Substitutions in a minibinder against HipA

The target was the bacterial serine/threonine-protein kinase HipA.

Target sequence: MRAMEIYYKGMLAGTLKEIHRTQYVFRYDDIYFNDSNKPAISLTLPKNQQEYSSPYLFPVFFNMLSEGVNRTLQCTHLRIDEDDHFGLLAATAQYDTIGALTVKPMVDG

Starting binder sequence: MSEDDEPIYSAEDLEFQLRRILRGIRLLLEGRIPNESAPDYARELARSIRLFERQVERRRRAQ

The predicted pose of the binder on its target:
Amino acid sequence: MRAMEIYYKGMLAGTLKEIHRTQYVFRYDDIYFNDSNKPAISLTLPKNQQEYSSPYLFPVFFNMLSEGVNRTLQCTHLRIDEDDHFGLLAATAQYDTIGALTVKPMVDG
Amino acid sequence: MSEDDEPIYSAEDLEFQLRRILRGIRLLLEGRIPNESAPDYARELARSIRLFERQVERRRRAQ
Repeated sequence: MRAMEIYYKGMLAGTLKEIHRTQYVFRYDDIYFNDSNKPAISLTLPKNQQEYSSPYLFPVFFNMLSEGVNRTLQCTHLRIDEDDHFGLLAATAQYDTIGALTVKPMVDG
Repeated sequence: MSEDDEPIYSAEDLEFQLRRILRGIRLLLEGRIPNESAPDYARELARSIRLFERQVERRRRAQ
């Protein structure tokens, strides 16, 4: 199981977990979820529900990945399988992305 | 539950949503989505576009 924190505009919005390669769970942070002034991170993940499950990486996170030549170069330099989308996200999306979402990998020691 | 139960989002927040939707469409058209997942991704992108349109209309009504 792998997990990362999801930040929107620098605010902790929730946690994304890969239970295994065909099961992903996103859960809004309790404070972020209960703050009516904070928007959902995706229009398809509204804050009328705190937790979502999916057999594939949610499109909101998949859409944060680099495309074209940049993605290939990232995978080569990082030695990450291009099909390991969760791993690539964790390694590359800790800083500014096109939709104000960033991630912070969670290390479970 | 009705989509009108969501708050009306700011223009800035909606712009970030739009940027991500457009990236998703591009990835789908470039064949970057696994074939077995592509129909589900396309359906979710279409839903995102409809929800975006509804947010724009709600903002217009609230002016």

Every binding outcome here was computed from predicted structures, and nothing was measured.

The first mutant carried E44D and showed a gain in predicted affinity over the starting design. In the binder's second helix, E44 had hydrogen-bonded to target T44 and rested against T44 and P59, and D44 did the same. Nearby, binder E36 and S37 made new contacts with target Y56, including a backbone hydrogen bond from E36. Aspartate offers the same charge on a shorter side chain, which may have let the helix settle closer to the target. This mutant became the running best.

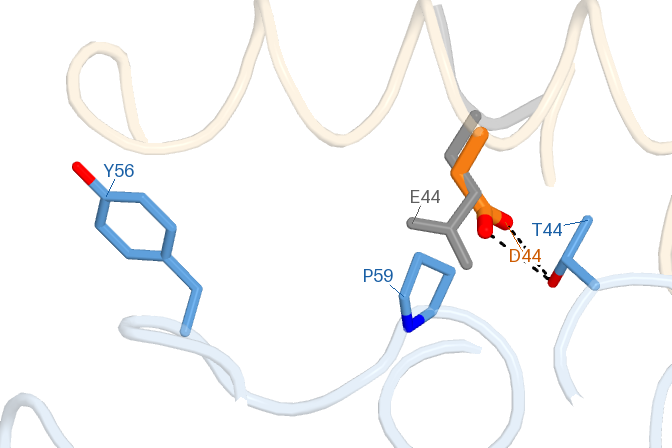
E44D is shown near target T44, Y56 and P59, with the old side chain gray, the new one orange and the target's residues blue. These views use one predicted model apiece and draw its polar contacts as dashes; a bond that most other predictions lack is treated as absent in the text.

Bearing D13T and Q17R, the binder was predicted to bind far less strongly than the running best. Both positions lie in the first helix, where D13 had made a hydrogen bond to target Y8 and a salt bridge to K9, and Q17 had hydrogen-bonded to the target backbone at I41 and L43. The mutant could not be placed reliably, so its contacts were unknown. Losing the charge or crowding the backbone site with arginine could each have been responsible. Neither substitution was kept.

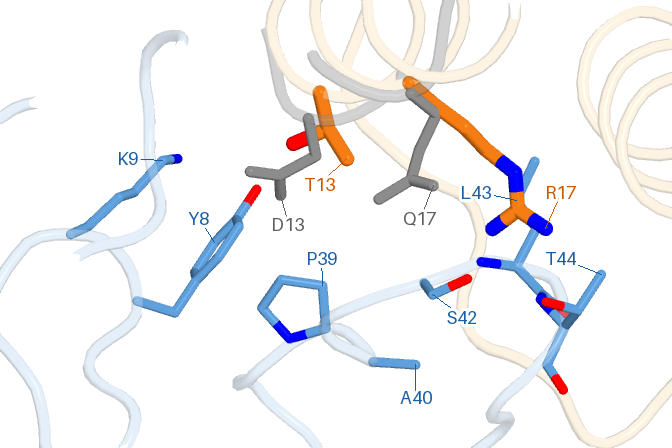
Q17R and D13T are shown on the earlier design's pose, near target Y8, K9, P39, S42 and L43.

The mutant with R20H and R23P was flagged for a large drop in predicted affinity and was discarded. In the first helix, R20 had touched target V60 and L101, while R23 had formed a salt bridge with target E67 and a hydrogen bond to the L65 backbone. Again, no trustworthy arrangement of the complex emerged. Proline cannot replace those polar contacts and tends to break helices, although its effect could not be separated from the histidine's.

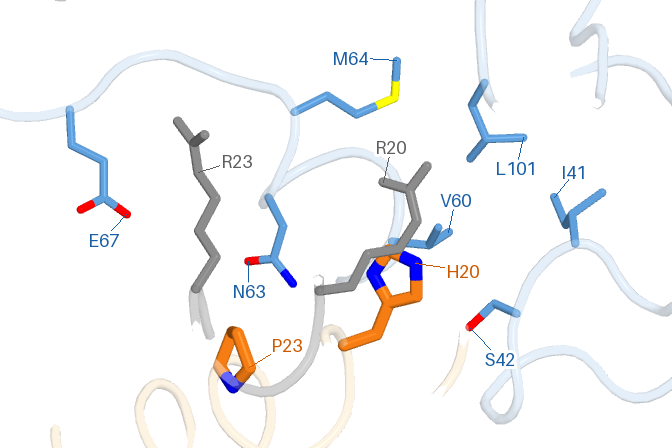
R20H and R23P are shown with target residues including V60, N63, E67 and L101.

Assessed alone, R20I fell far short of the running best in predicted binding and was rejected. Isoleucine retained the contact with target V60 and the backbone hydrogen bond to N63, but no longer reached L101. Binder E36 also lost target Y56, and binder P34 lost target F62. A branched, purely nonpolar side chain may fit poorly at a site that mixes hydrophobic and polar groups.

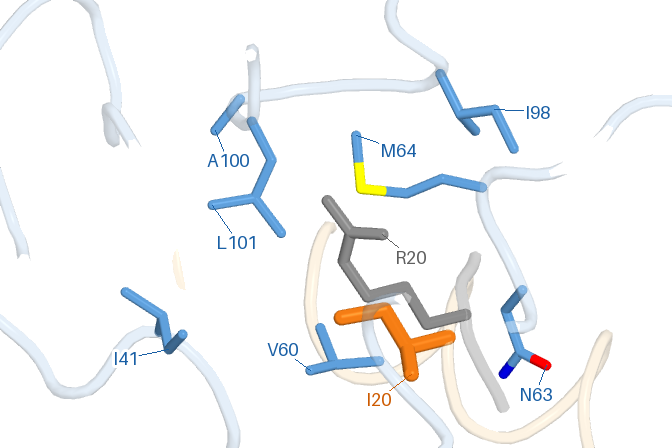
R20I is shown with target residues including I41, V60, N63 and L101.

For predicted binding, E12D together with R47V was detrimental, and the pair was dropped. In the first helix, D12 preserved the salt bridge to target K9, and in the second, V47 still lay against target T44. The losses appeared elsewhere: binder L51 left target T44, and binder E6 lost a hydrogen bond to the target's N48 backbone. The shorter side chains may have shifted the fit, but neither could be blamed individually.

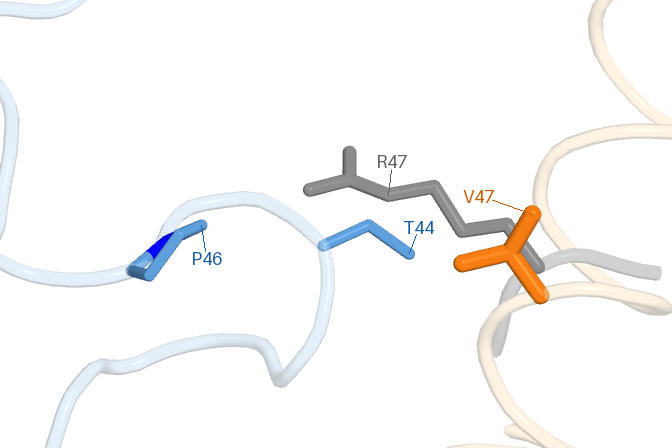
R47V is shown beside target T44 and P46.

Swapping in P7L left predicted binding about the same. In the binder's N-terminal loop, proline had only grazed target S36, whereas leucine reached target N37 and P39. Its neighbor E6, however, gave up its contacts with target P46, K47 and N48. The gains and losses may have cancelled out, and P7 was retained.

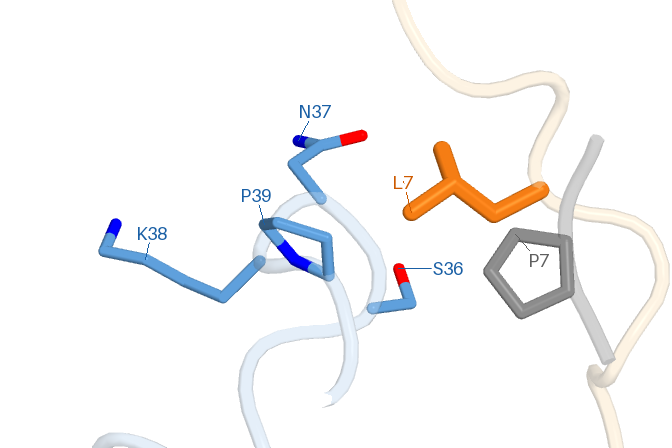
P7L is shown near target S36, N37, K38 and P39.

Compared with the running best, the binder carrying S2P and A11R gained predicted affinity, and both substitutions were carried forward. Position 2, near the start of the chain, only brushed target N48 before and after, and position 11 in the first helix had no steady target contact. Binder F52 gained target L43 while binder R23 lost target I98, a trade that did not clearly explain the result. Proline might have restrained the loose end of the chain, or arginine might have offset the acidic residues around it.

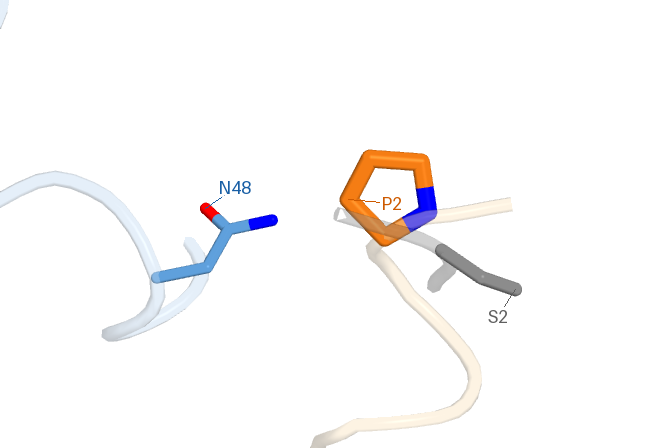
S2P is shown beside target N48.

With P2H and E36M, the binder was expected to bind less strongly, so neither was adopted. H2 lost the glancing contact with target N48. At the start of the second helix, M36 still lay against target Y56 but lacked the backbone hydrogen bond that E36 had made. Binder S37 also slipped off target Y56, and binder I33 off target F62. This suggested a disturbed fit around position 36, though the change at position 2 could have contributed.

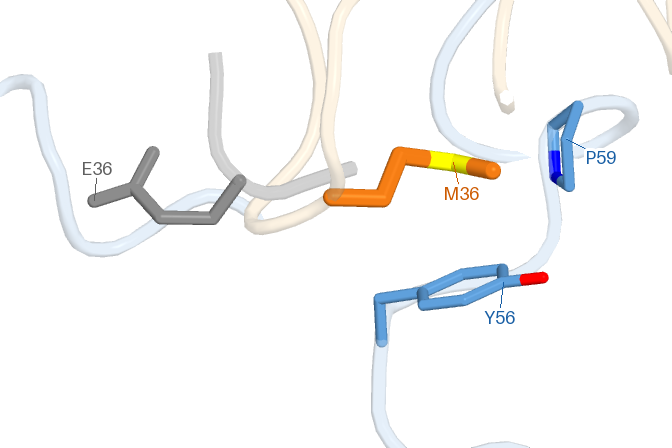
E36M is shown with target Y56 and P59.

For R19Y with Q55I, predicted affinity went down, and the running best stood. In the first helix, Y19 touched target I98 as arginine had, while position 55 in the second helix stayed at the fringe of target L43. Farther away, binder E6 and Y9 lost hydrogen bonds to the target backbone at K47 and A40, respectively. The more hydrophobic side chains found no new partners, and their own contacts did not explain the loss.

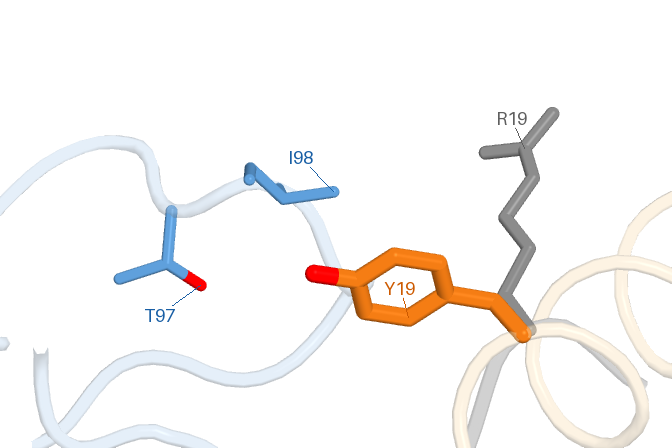
R19Y is shown beside target T97 and I98.

When I33M was assessed, its predicted binding was much like that of the running best. From the loop between the binder's helices, methionine leaned on target F62 just as isoleucine had. Both are sizable nonpolar side chains, so either could plausibly cover the aromatic ring. With no clear gain, I33 stayed.

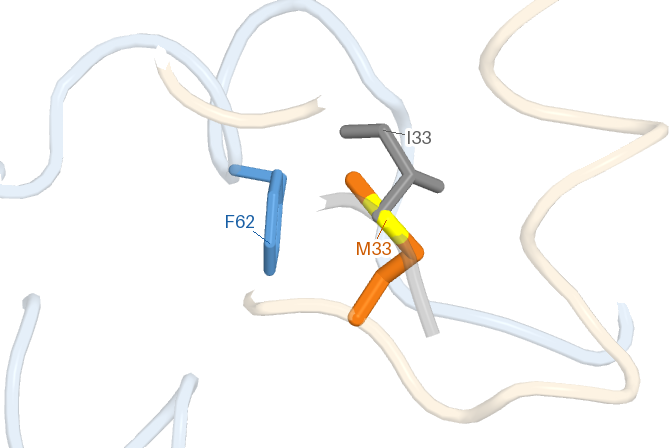
I33M is shown next to target F62.

E36Y was detrimental to modelled binding and was not kept. Glutamate had both rested against target Y56 and made a backbone hydrogen bond to it, whereas tyrosine found no steady contact. New contacts from binder R23 and R26 to target I98 and E67 evidently did not compensate. Methionine and tyrosine at position 36 had now both come with the loss of that hydrogen bond, suggesting that glutamate helped position this end of the helix.

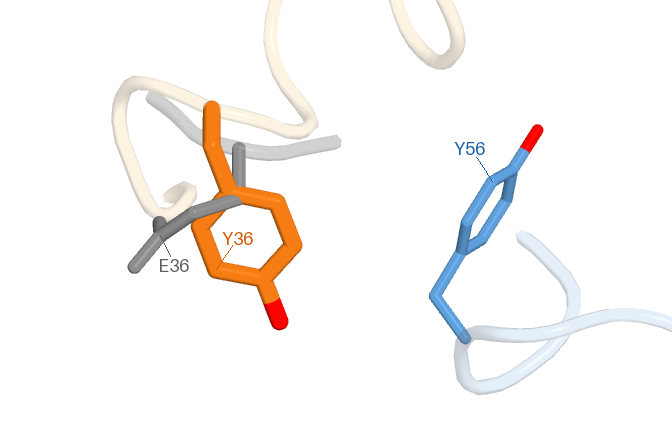
E36Y is shown next to target Y56.

Introducing S37L and R47F gave a far weaker binder in the prediction, and both were discarded. In the second helix, S37 had sat against target Y56, and R47 had touched target T44 and hydrogen-bonded to its backbone. The mutant's placement was too uncertain to reveal new contacts. Leucine may have been too bulky for the serine's space, and a phenylalanine side chain cannot donate the arginine's hydrogen bond, so either could have done the damage.

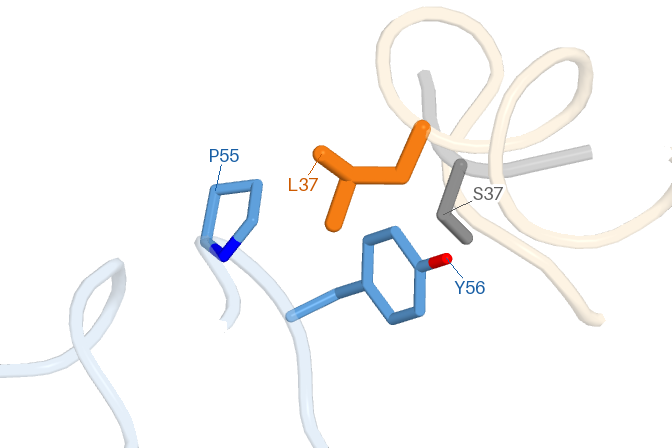
S37L is shown with target P55 and Y56.

Relative to the running best, the binder carrying F16Y and R32P lost predicted affinity and was set aside. In the first helix, Y16 kept the phenylalanine's contacts with target Y8, K9, G99 and A100. In the connecting loop, P32 met target R71, where arginine had only skimmed F62, E67 and G68. Binder R20 and R23 both lost hydrogen bonds to target N63. The added hydroxyl or a reshaped loop might have displaced the first helix.

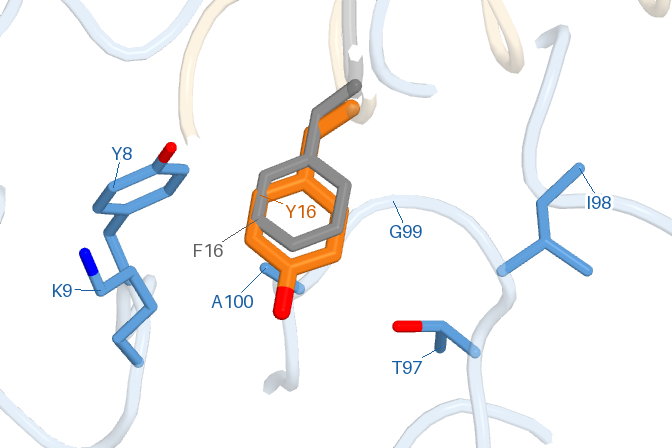
F16Y is shown with target residues including Y8, K9, G99 and A100.

Bearing Y9H and R47H, the binder was predicted to hold the target less tightly, and the pair was rejected. In the N-terminal loop, H9 kept target P39 but lost the tyrosine's contact with L43 and its hydrogen bond to the A40 backbone. H47 still touched target T44 but no longer bonded to its backbone. Histidine probably lacked the reach at both sites, although the two losses need not have mattered equally.

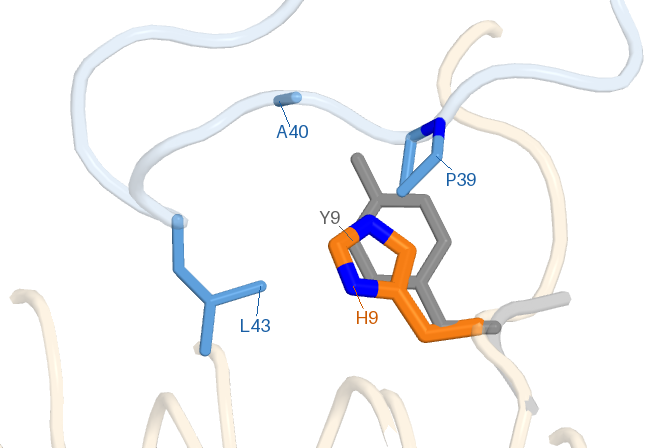
Y9H is shown near target P39, A40 and L43.

The mutant with P2S and I8V registered a fall in predicted affinity and went no further. Neither new residue in the N-terminal loop touched the target steadily, and the old ones had offered only the faint contact of P2 with target N48. Elsewhere, binder Y9 lost its bond to target A40, and binder F16 lost target Y8. The effect was presumably indirect. Both mutants that removed P2 had fared worse, but each also carried a second substitution.

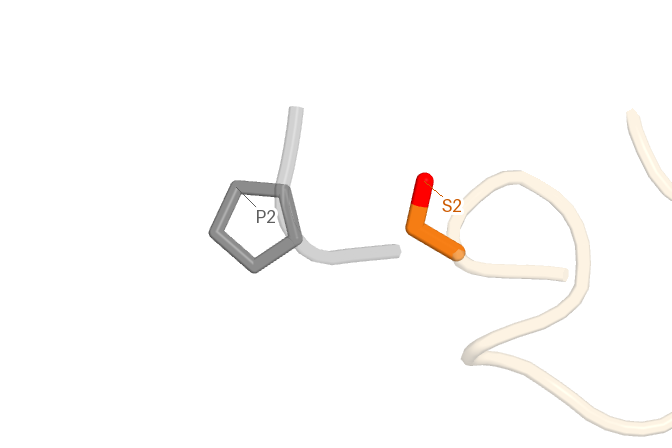
P2S is shown with the old binder laid onto the new pose and no target residue close enough to draw.

Assessed together, R20Q and E53A outperformed the running best in predicted binding, and this mutant took its place. Q20 kept target V60 and gave up the arginine's contacts with I41 and L101, while a side-chain hydrogen bond to target N63 replaced the backbone one. Binder F16 picked up target L101 and let go of K9. Position 53 in the second helix had no steady target contact before or after. The amide may explain why glutamine suited a site where isoleucine had not, although helix-favoring A53 could also have helped.

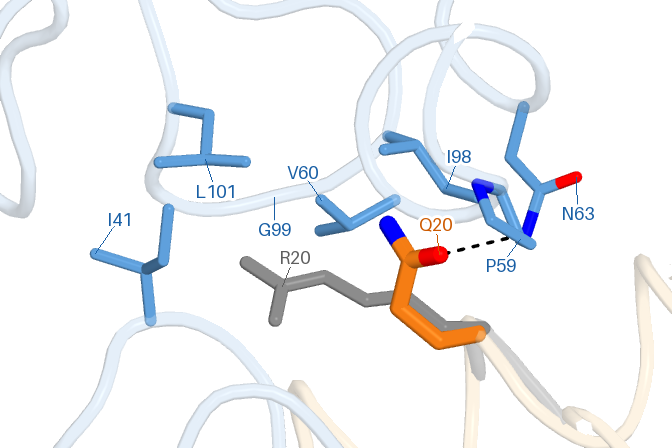
R20Q is shown with target residues including I41, V60, N63 and L101.

For predicted binding, Y9L with S37A was roughly neutral, and the running best was unchanged. L9 lost the hydrogen bond to target A40 and made only marginal contact with P39 and L43, while A37 stayed against target Y56. Unless the two effects offset each other, the tyrosine's contacts were dispensable and small size mattered more than a hydroxyl at position 37. That cast more suspicion on R47H in the earlier histidine pair.

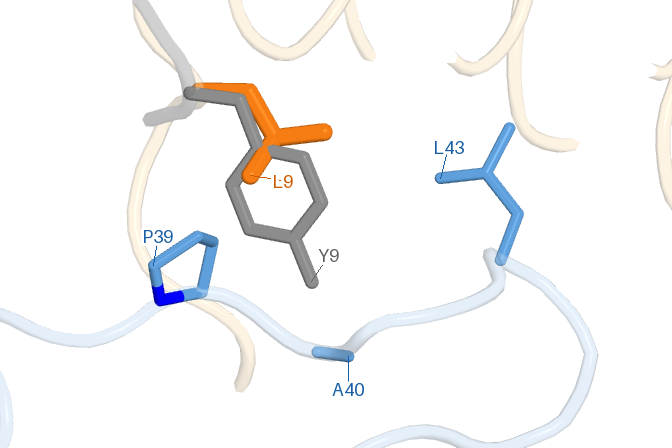
Y9L is shown near target P39, A40 and L43.

Swapping in I33T weakened predicted binding, so isoleucine was retained. Threonine scarcely reached target F62, and a new contact between binder P34 and target H85 did not make up for it. Since methionine had been tolerated here, the likely requirement was a nonpolar side chain large enough to cover the ring.

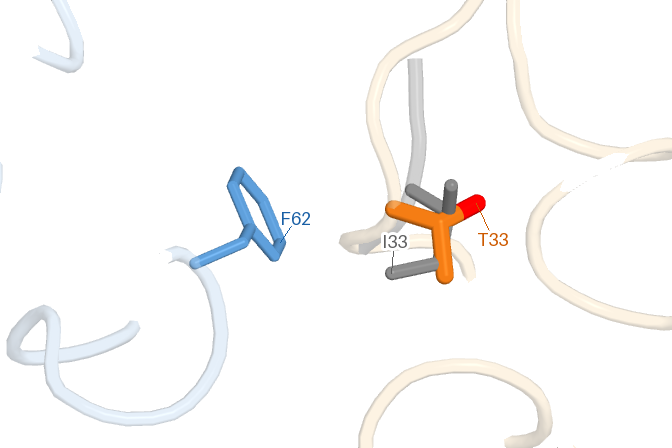
I33T is shown next to target F62.

In comparison to the running best, the binder carrying E3W showed essentially no change in predicted affinity. Neither glutamate nor tryptophan at this N-terminal loop position made steady contact with the target. The large ring apparently had nothing to rest against, and it was not adopted.

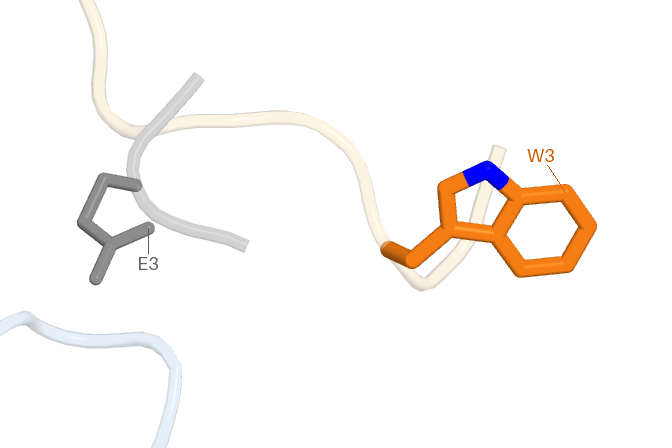
E3W is shown with the old binder laid onto the new pose and no target residue within drawing range.

The best design overall combined S2P, A11R, R20Q, E44D and E53A. It was predicted to bind far better than the starting design, and its interface was modelled with confidence.

Final binder sequence: MPEDDEPIYSREDLEFQLRQILRGIRLLLEGRIPNESAPDYARDLARSIRLFARQVERRRRAQ

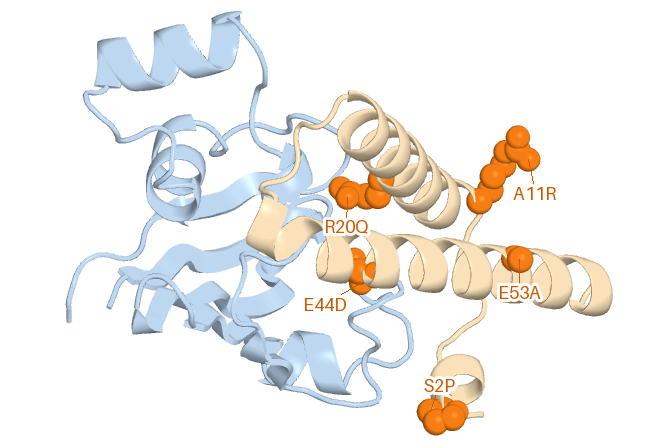
The whole final complex is shown with the target pale blue, the binder pale orange and the side chains that differ from the start as orange spheres.

Against HipA, the predictions favored a first helix with well-placed polar side chains around an aromatic one. Binder D13 met target Y8 and K9, binder F16 covered target Y8 and G99 to L101, binder Q17 bonded to the target backbone at I41 and L43, and binder R23 paired with target E67. These four were only changed in double mutants, so their individual importance remained an inference. At binder position 20, the favored design had a glutamine able to touch target V60 and hydrogen-bond to N63.

Across the rest of the binder, the predictions favored a sizable nonpolar residue at 33 for target F62, glutamate at 36 and probably a small residue at 37 for target Y56, and the shorter acid aspartate at 44 for target T44. Arginine at binder position 47, also facing T44, and proline at position 2 looked worth keeping, though only on evidence from pairs. The predictions argued against isoleucine at 20, threonine at 33 and tyrosine at 36, and less directly against bulk at 37 and proline within the first helix. Larger hydrophobic residues at positions 3 and 7 of the N-terminal loop brought no predicted benefit.